Side chains at the interface between a nanobody and a bacterial ferredoxin-type protein

A phenylalanine on a helix stood out among the aliphatic and charged side chains of the target site. The target was a bacterial 2Fe-2S ferredoxin-type domain-containing protein, possibly just one domain of it, and the binder was a nanobody of 118 residues. All structures and binding effects described here were computed, not measured.

Target sequence: MFENVLNFFIKKDKHFVANVVNANKTLKVRRGEKLLTAALENGIKWPHYCRVGSCGTCRCKLLEGKIRPLTDFGYVLGAEQLKEGYILACQSILKSEIKVELNFKQKRIRRTKI

Starting nanobody: EVQLQASGGGLVQPGGSLRLSCAASGISLSIYTTSWYRQAPGKQREVVATIFVAGTTKYQDSVEGRFTISRDMAKNTVYLQMNSLKPEDTAVYFCNAESQYDDDDEYWGQGTQVTVSS

Computed backbone of the complex, before any changes:
């Protein structure tokens, strides 16, 4: 019982490392912290616009690792982008150390009208 | 229903080669992280090779340079090409498909025996 309480406190302080491999940059992402928030706090000029997962501007390619999505990325990312491993940094919680590829010049995704 | 069907194991001499196949049905491997694991008698199951959704590969140090993981998405199949096999590669090999999201979506194939012996 005591060990479970201690593990809870240790896990609250735990962080994961995110590697932006094509920029040769690393950053610490706290447990429960959104990837985009951590990136901006670490001075990385990560493309963003809406910050709520509706525009796709914060997308990056997940090369290695695991995340918890806060929204259904399929509402913004197309089937081909999902198959290429894209995630939305503004709506991702890290569940492991990750490696990502980021296009620093990317623009928002335009929706096809129905 | 989801099925992963592993095959291609066998008996081979040291220095030989084998190609393992894992054919999936009920899911598209294009959106899963897929891995090969192996388990020798009396040992814990260990990851040997992984191919991520983005196509990035990662290998256990002991097999890097000898083993190659690959995918054929038209056949919904993942492969493990094993070259320069050694007696220590003797194990039951399992394929695994796991979501890159933390949602417990994970599937295992049946094992296929690889035996490396002179």
């Amino acid at each position: 019982m005591f060990e479970n309480v201690l593990n809870f406190f240790i896990k609250k302080d735990k962080h994961f490392v995110a590697n932006v491999v094509n920029a040769n940059k690393t950053l610490k992402v706290r447990r429960g912290e959104k990837l985009l928030t951590a990136a901006l706090e670490n001075g990385i000029k990560w493309p963003h616009y809406c910050r709520v997962g509706s525009c796709g501007t914060c997308r990056c390619k997940l090369l290695e690792g695991k995340i918890r999505p806060l929204t259904d990325f399929g509402y913004v990312l197309g089937a081909e982008q999902l198959k290429e491993g894209y995630i939305l940094a503004c709506q991702s919680i890290l569940k492991s150390e990750i490696k990502v590829e980021l296009n620093f010049k990317q623009k928002r995704i335009r929706r096809t009208k129905i | 229903e989801v099925q992963l069907q592993a095959s291609g194991g066998g008996l081979v001499q040291p220095g030989g080669s084998l190609r393992l196949s894992c054919a999936a049905s009920g899911i598209s491997l294009s959106i899963y992280t897929t891995s090969w694991y192996r388990q020798a008698p009396g040992k814990q199951r260990e990851v040997v090779a992984t191919i991520f959704v983005a196509g990035t590969t990662k290998y256990q140090d002991s097999v890097e340079g000898r083993f190659t993981i690959s995918r054929d998405m038209a056949k919904n199949t993942v492969y493990l090409q094993m070259n320069s096999l050694k007696p220590e590669d003797t194990a039951v090999y399992f394929c695994n498909a796991e979501s890159q999201y933390d949602d417990d979506d994970e599937y295992w194939g049946q094992g296929t025996q690889v035996t490396v012996s002179s």

Numbering ran sequentially along each chain and followed no antibody scheme. Every trial made substitutions in the template, meaning the best binder so far, and was compared with it. At the start, the binder's CDR1 loop lay against target K83, CDR2 covered the area around target L63 and E64, and CDR3 ran alongside the target strand containing I67, reaching that phenylalanine, F73.

In trial 1, binding with I to Y at position 31 and E to D at position 98 was predicted to improve. Binder I31 had touched target K83, whereas the larger tyrosine reached L82 as well. The shorter acid at binder position 98 kept the salt bridge to target K66. Broader coverage of the helix was a plausible cause, although the two effects were not separated. Both substitutions entered the template.

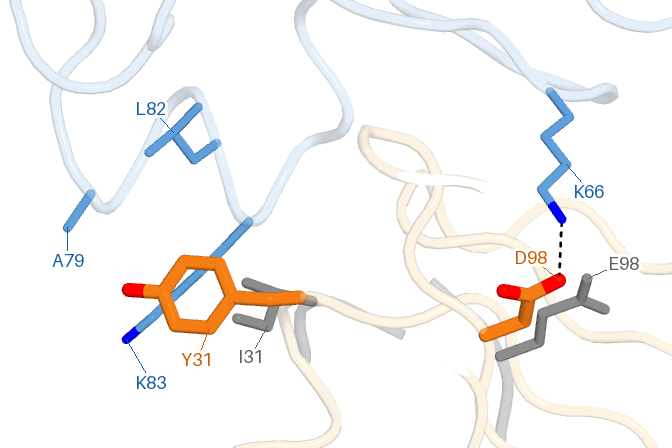
I to Y at position 31 and E to D at position 98, with old side chains gray, new ones orange, and target K66, A79, L82 and K83 blue. The close-ups each come from a single predicted structure, whose polar contacts are dashed; only those that persist from model to model count as bonds in the text.

In trial 2, provided V to Q at position 53, A to R at position 54 and Q to Y at position 100 were present, the binder's hold was expected to loosen greatly. Binder V53 had rested on target K83 and G85, and A54 on target K61 and L63. Binder Q100 had touched target L62 and shared a backbone hydrogen bond with I67. The variant could not be placed reliably. Crowding, or an arginine brought close to target lysines, might have been responsible.

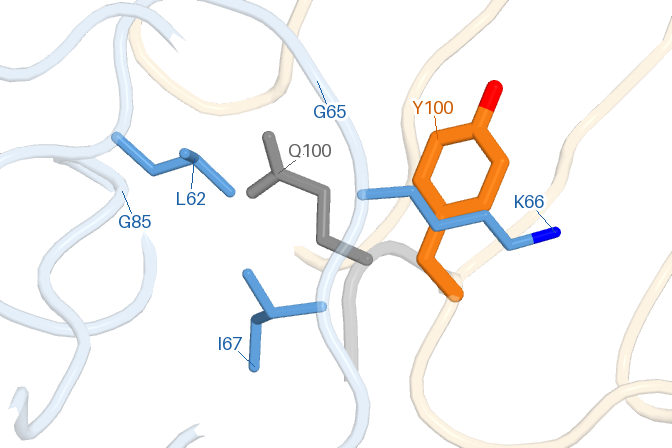
Q to Y at position 100, overlaid on the template's pose, near target L62, K66 and I67.

In trial 3, F to T at position 52 in the binder was computed to weaken binding severely. The phenyl ring had lain across target L63 and E64, and without it no dependable arrangement of the complex emerged. Since this substitution came alone, it suggested that a small polar side chain could not replace the ring's broad nonpolar face.

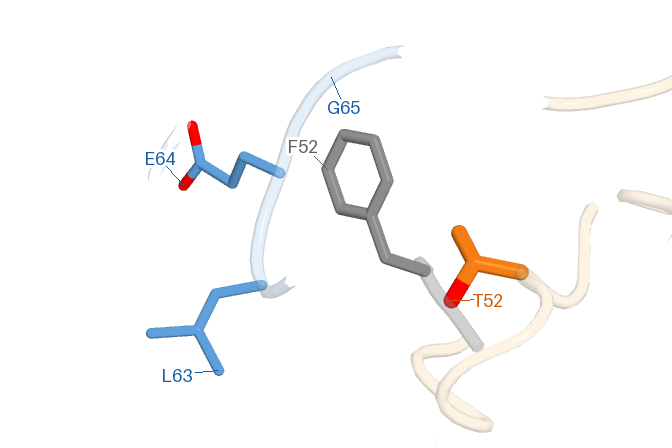
F to T at position 52, beside target L63, E64 and G65.

Trial 4 combined Y to D at position 31, F to K at position 52 and T to N at position 57: predicted binding deteriorated sharply versus the template. Charged groups replaced the rings that had covered target L82, K83, L63 and E64, while binder T57 had only grazed E64. The new contacts were uncertain, and losing binder F52 might have been enough by itself.

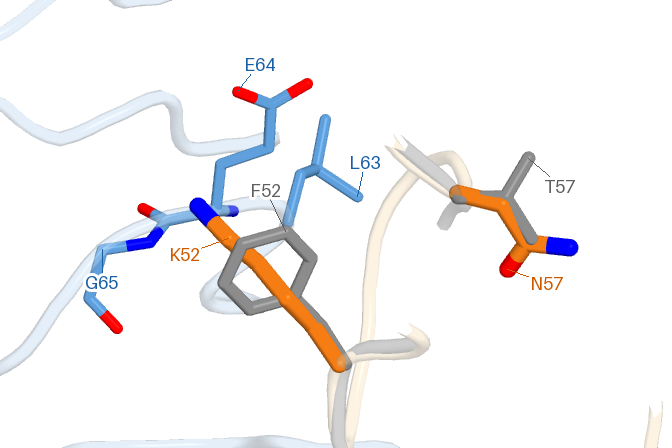
F to K at position 52 and T to N at position 57, overlaid on the template's pose, near target L63, E64 and G65.

In trial 5, where S to A at position 30 was made, the binder's modelled affinity was about the same. Alanine leaned on target K83 as serine had, so the hydroxyl appeared to contribute little. The template kept its serine.

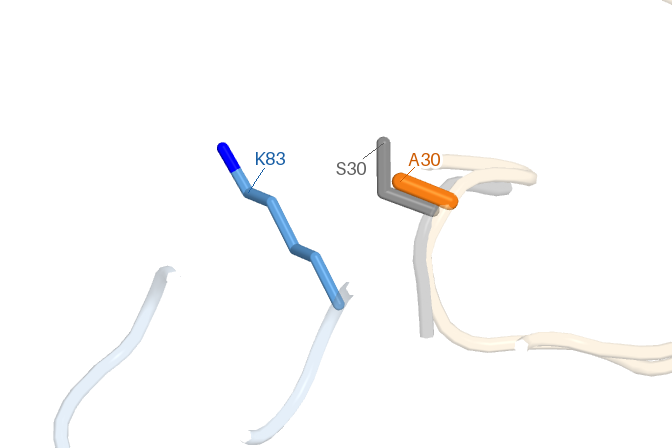
S to A at position 30, next to target K83.

In trial 6, binding with F to G at position 52 and D to G at position 103 was predicted to worsen greatly. Binder D103 had made no lasting contact with the target, whereas glycine at position 52 left no side chain to cover target L63 and E64. The variant had no trustworthy placement, but the missing ring seemed the likelier cause.

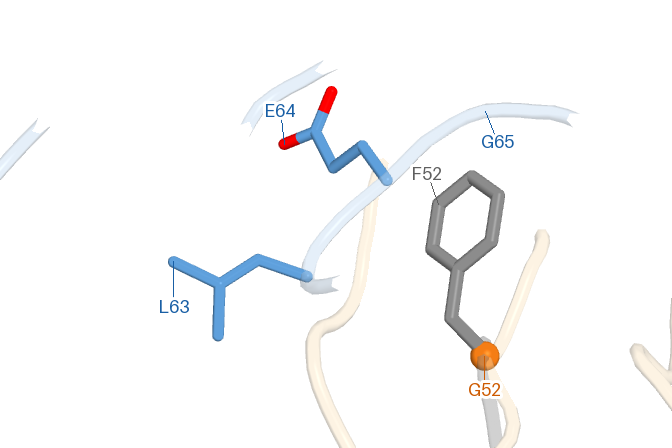
F to G at position 52, overlaid on the template's pose, with target L63, E64 and G65.

In trial 7, provided Y to F at position 101 was present, the binder's hold on the target was expected to tighten. Both rings sat against target I67, P69 and F73, so the contacts alone did not explain the gain. Those partners were all nonpolar, and removing the hydroxyl may have spared the cost of partly burying a polar group among them. F101 was carried forward.

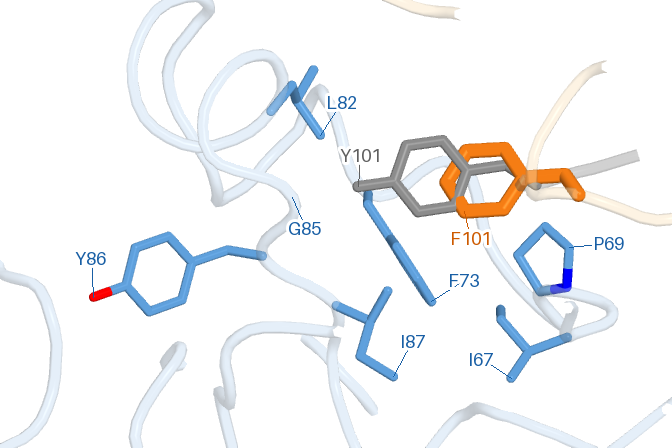
Y to F at position 101, among target I67, P69, F73 and I87.

In trial 8, F to P at position 52 and F to E at position 101 in the binder were computed to weaken binding drastically. Proline removed the ring from target L63 and E64, and glutamate offered a charge to the nonpolar patch of target I67, P69 and F73. Either could have done the damage, and the complex was too uncertain to show new contacts.

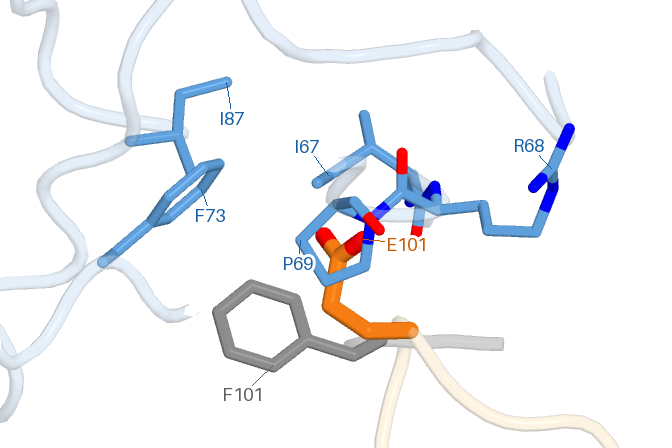
F to E at position 101, overlaid on the template's pose, near target I67, P69 and F73.

Trial 9 paired S to G at position 99 with F to V at position 101: predicted binding deteriorated versus the template. Binder position 99 brushed target K66 both before and after. Valine kept the contact with target P69 but no longer reached I67 or F73. Next door, binder D102 lost its packing against target R68 and K95, along with its salt bridge to K95. A smaller anchor, a more flexible backbone, or both may have unsettled CDR3.

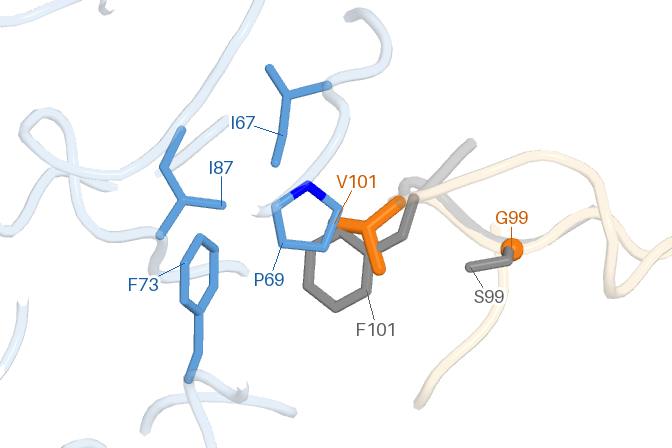
F to V at position 101 and S to G at position 99, with target I67, P69, F73 and I87.

In trial 10, where Q to P at position 100, D to E at position 102 and D to G at position 103 were made, the binder's modelled affinity climbed. Proline gave up the contact with target L62, but binder positions 100 and 102 both kept their backbone hydrogen bonds to target I67. Glutamate, one methylene longer than aspartate, formed salt bridges with target R68 and K95, where aspartate had bridged only to K95. Binder position 103 still had no stable partner, while F101 now touched target I87 too.

The acid's longer reach and a loop stiffened by proline were both reasonable explanations, though neither was tested alone. All three substitutions joined the template.

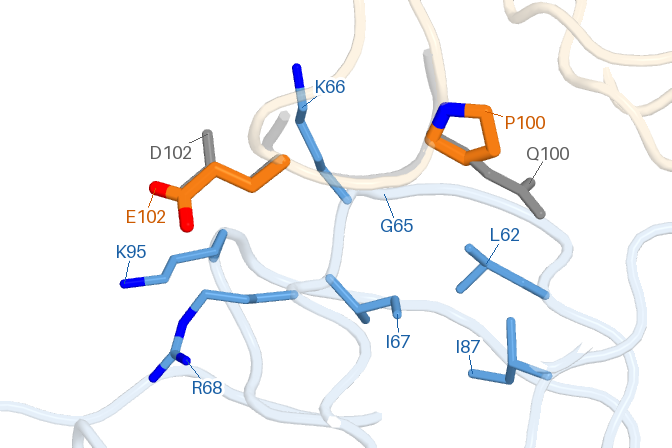
D to E at position 102 and Q to P at position 100, with target L62, I67, R68 and K95.

In trial 11, binding with F to I at position 52, P to Y at position 100 and E to D at position 102 was predicted to worsen greatly. No reliable geometry was found. Isoleucine was nonpolar but lacked a flat face for target L63 and E64, tyrosine added bulk beside the backbone pairing with target I67, and aspartate shortened the reach toward target R68. Any of these might have contributed.

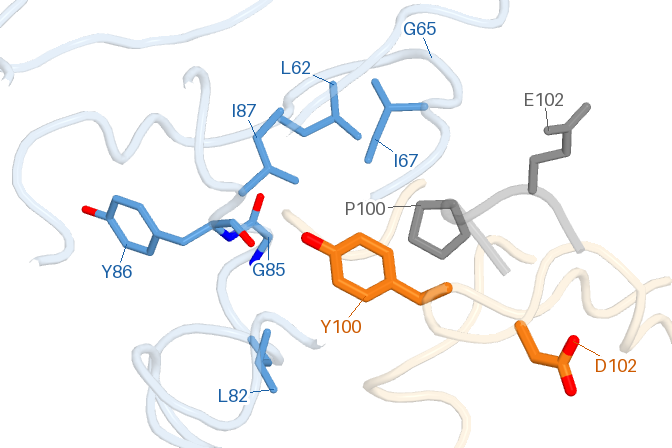
E to D at position 102 and P to Y at position 100, overlaid on the template's pose, near target L62, I67 and I87.

In trial 12, provided A to V at position 54 was present, the binder's hold was expected to loosen sharply. Alanine had fitted against target K61 and L63, but valine touched only L63, and binder T56 lost its packing against target L63 and E64. The branched side chain probably lacked room and pushed CDR2 out of place. Adding nonpolar bulk had, in this case, reduced contact.

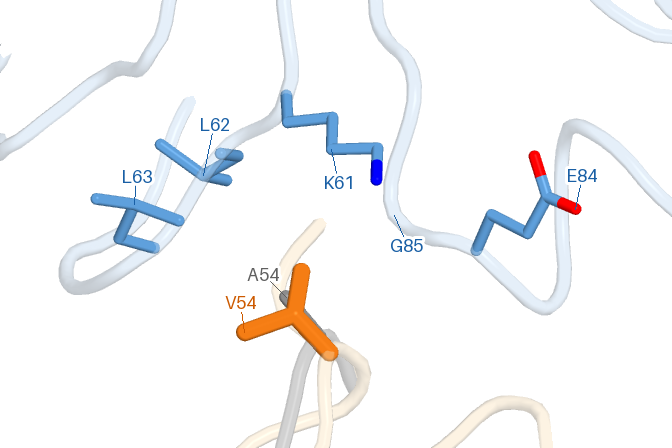
A to V at position 54, beside target K61, L62 and L63.

In trial 13, Y to R at position 31, S to R at position 99 and F to M at position 101 in the binder were computed to weaken binding severely. The arginines replaced residues near target K83 and K66, inviting charge repulsion. Flexible methionine replaced the rigid ring that had met target I67, P69, F73 and I87. With the variant's placement in doubt, these remained only possible causes.

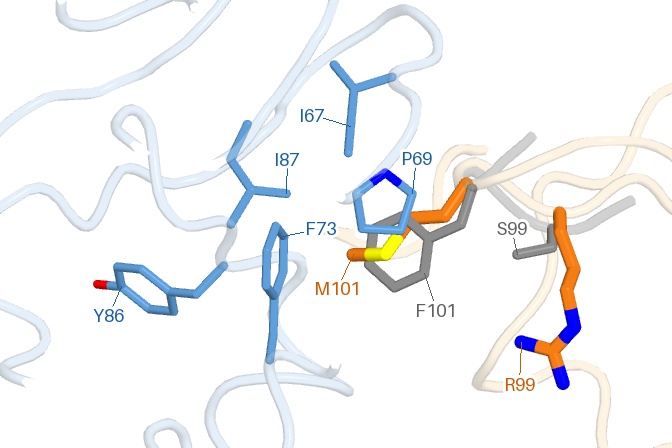
F to M at position 101 and S to R at position 99, with target I67, P69, F73 and I87.

Trial 14 combined S to R at position 30, Y to S at position 31 and F to P at position 101: predicted binding fell far below that of the template. No convincing complex resulted. CDR1 had gained a positive charge near target K83 and lost its ring against L82. In CDR3, proline removed another ring and might have distorted the backbone paired with target I67.

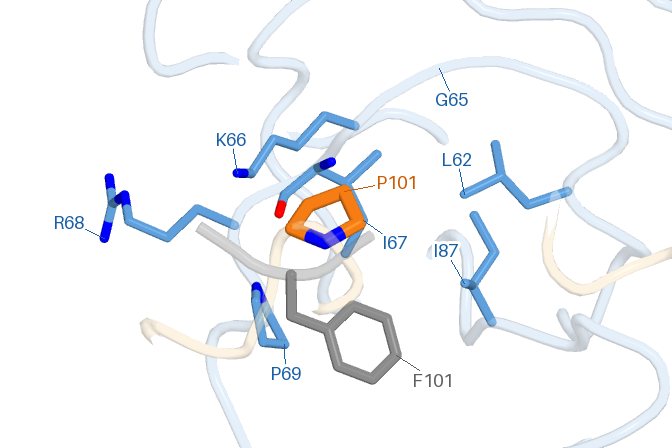
F to P at position 101, overlaid on the template's pose, near target I67, R68, P69 and I87.

In trial 15, where S to L at position 30, V to A at position 53 and K to R at position 58 were made, the binder's modelled affinity dropped steeply. Leucine did not keep serine's contact with target K83, and alanine lost valine's contacts with target K83 and G85. Arginine gained a salt bridge to target E64, which lysine had only skimmed. However, binder F52, A54 and T56 lost packing against target L63, K61 and E64, respectively. The new charge pair apparently could not make up for a poorly seated CDR2.

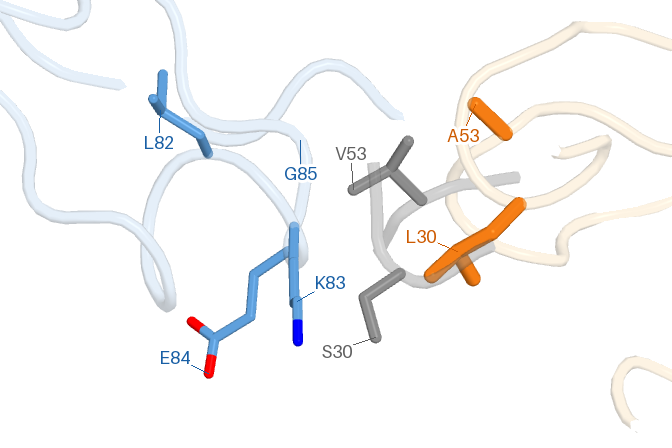
V to A at position 53 and S to L at position 30, with target L82, K83, E84 and G85.

In trial 16, binding with S to A at position 30 and F to W at position 52 was predicted to hold roughly level. Alanine again met target K83, and tryptophan covered target L63 and E64 as phenylalanine had. A different large aromatic ring thus seemed able to do the same job. Neither substitution was adopted.

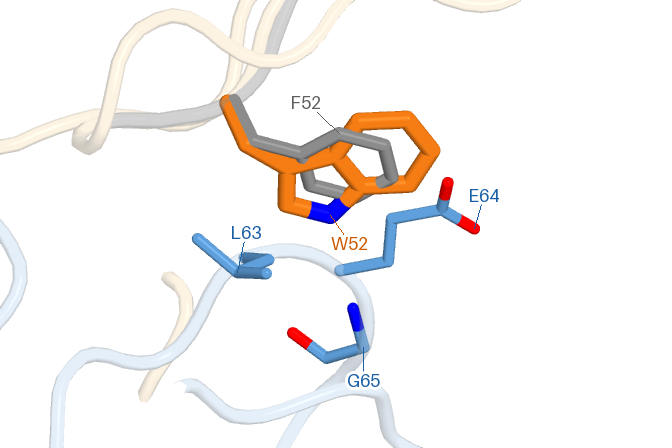
F to W at position 52, beside target L63, E64 and G65.

In trial 17, provided F to W at position 52 was the only substitution, the binder's hold was expected to stay about the same. The indole again lay on target L63 and E64 and found no additional partner. This argued against the alanine having masked a gain or a loss in the previous trial. The template kept F52.

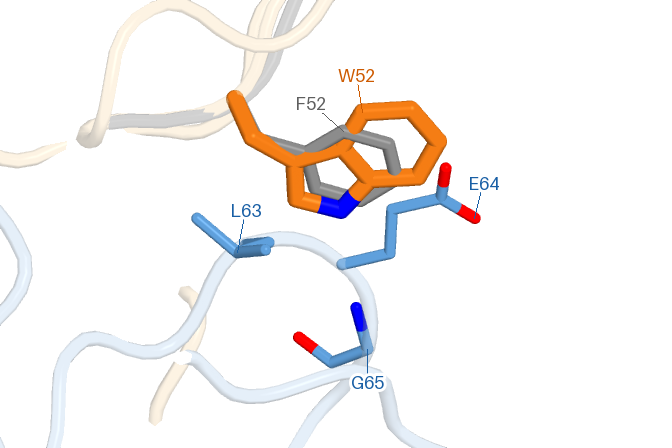
F to W at position 52, with target L63, E64 and G65 drawn around it.

In trial 18, F to H at position 52, T to F at position 56 and F to W at position 101 in the binder were computed to weaken binding greatly. Binder T56 had touched target L63 and E64 and made a hydrogen bond to the L63 backbone, something a phenyl side chain could not offer. Histidine was smaller and more polar than the ring it replaced, and tryptophan might have crowded the patch around target F73. The variant's position was unresolved, and no single substitution could be blamed.

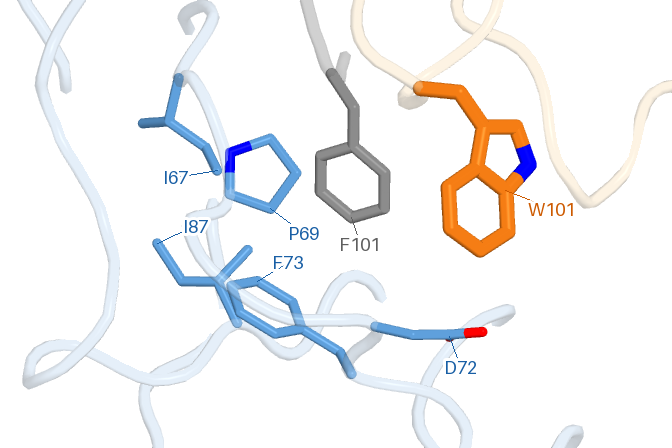
F to W at position 101, overlaid on the template's pose, near target I67, P69, F73 and I87.

The best design overall came from trial 10. It differed from the start by Y31, D98, P100, F101, E102 and G103, and it was predicted to bind far better, with a confidently modelled interface.

Final nanobody: EVQLQASGGGLVQPGGSLRLSCAASGISLSYYTTSWYRQAPGKQREVVATIFVAGTTKYQDSVEGRFTISRDMAKNTVYLQMNSLKPEDTAVYFCNADSPFEGDDEYWGQGTQVTVSS

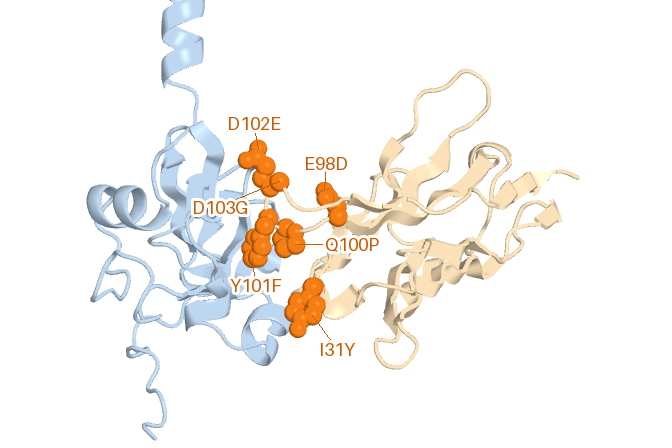
The whole final complex, with the target pale blue, the binder pale orange, and side chains that differ from the start as orange spheres.

Taken together, the predictions favored a binder with aromatic anchors in both CDR2 and CDR3. Position 52 called for phenylalanine or tryptophan over target L63 and E64. Position 101 did best with phenylalanine against target I67, P69, F73 and I87. Around the CDR2 anchor, the favored side chains were compact: valine at 53, alanine at 54, and threonine at 56 with its hydrogen bond to the target backbone.

On evidence from grouped substitutions, the predictions also favored tyrosine at 31 against target L82 and K83, an acid at 98 for target K66, and proline, glutamate and glycine at 100, 102 and 103. That CDR3 kept its backbone pairing with target I67 while bridging to R68 and K95. Binder position 30 accepted either serine or alanine.

The clearest things to avoid, by these predictions, were trading the ring at 52 for a small polar side chain and adding branched bulk at 54. Combinations that put a small or charged residue at 101, or brought arginine near the target's lysines, were also disfavored.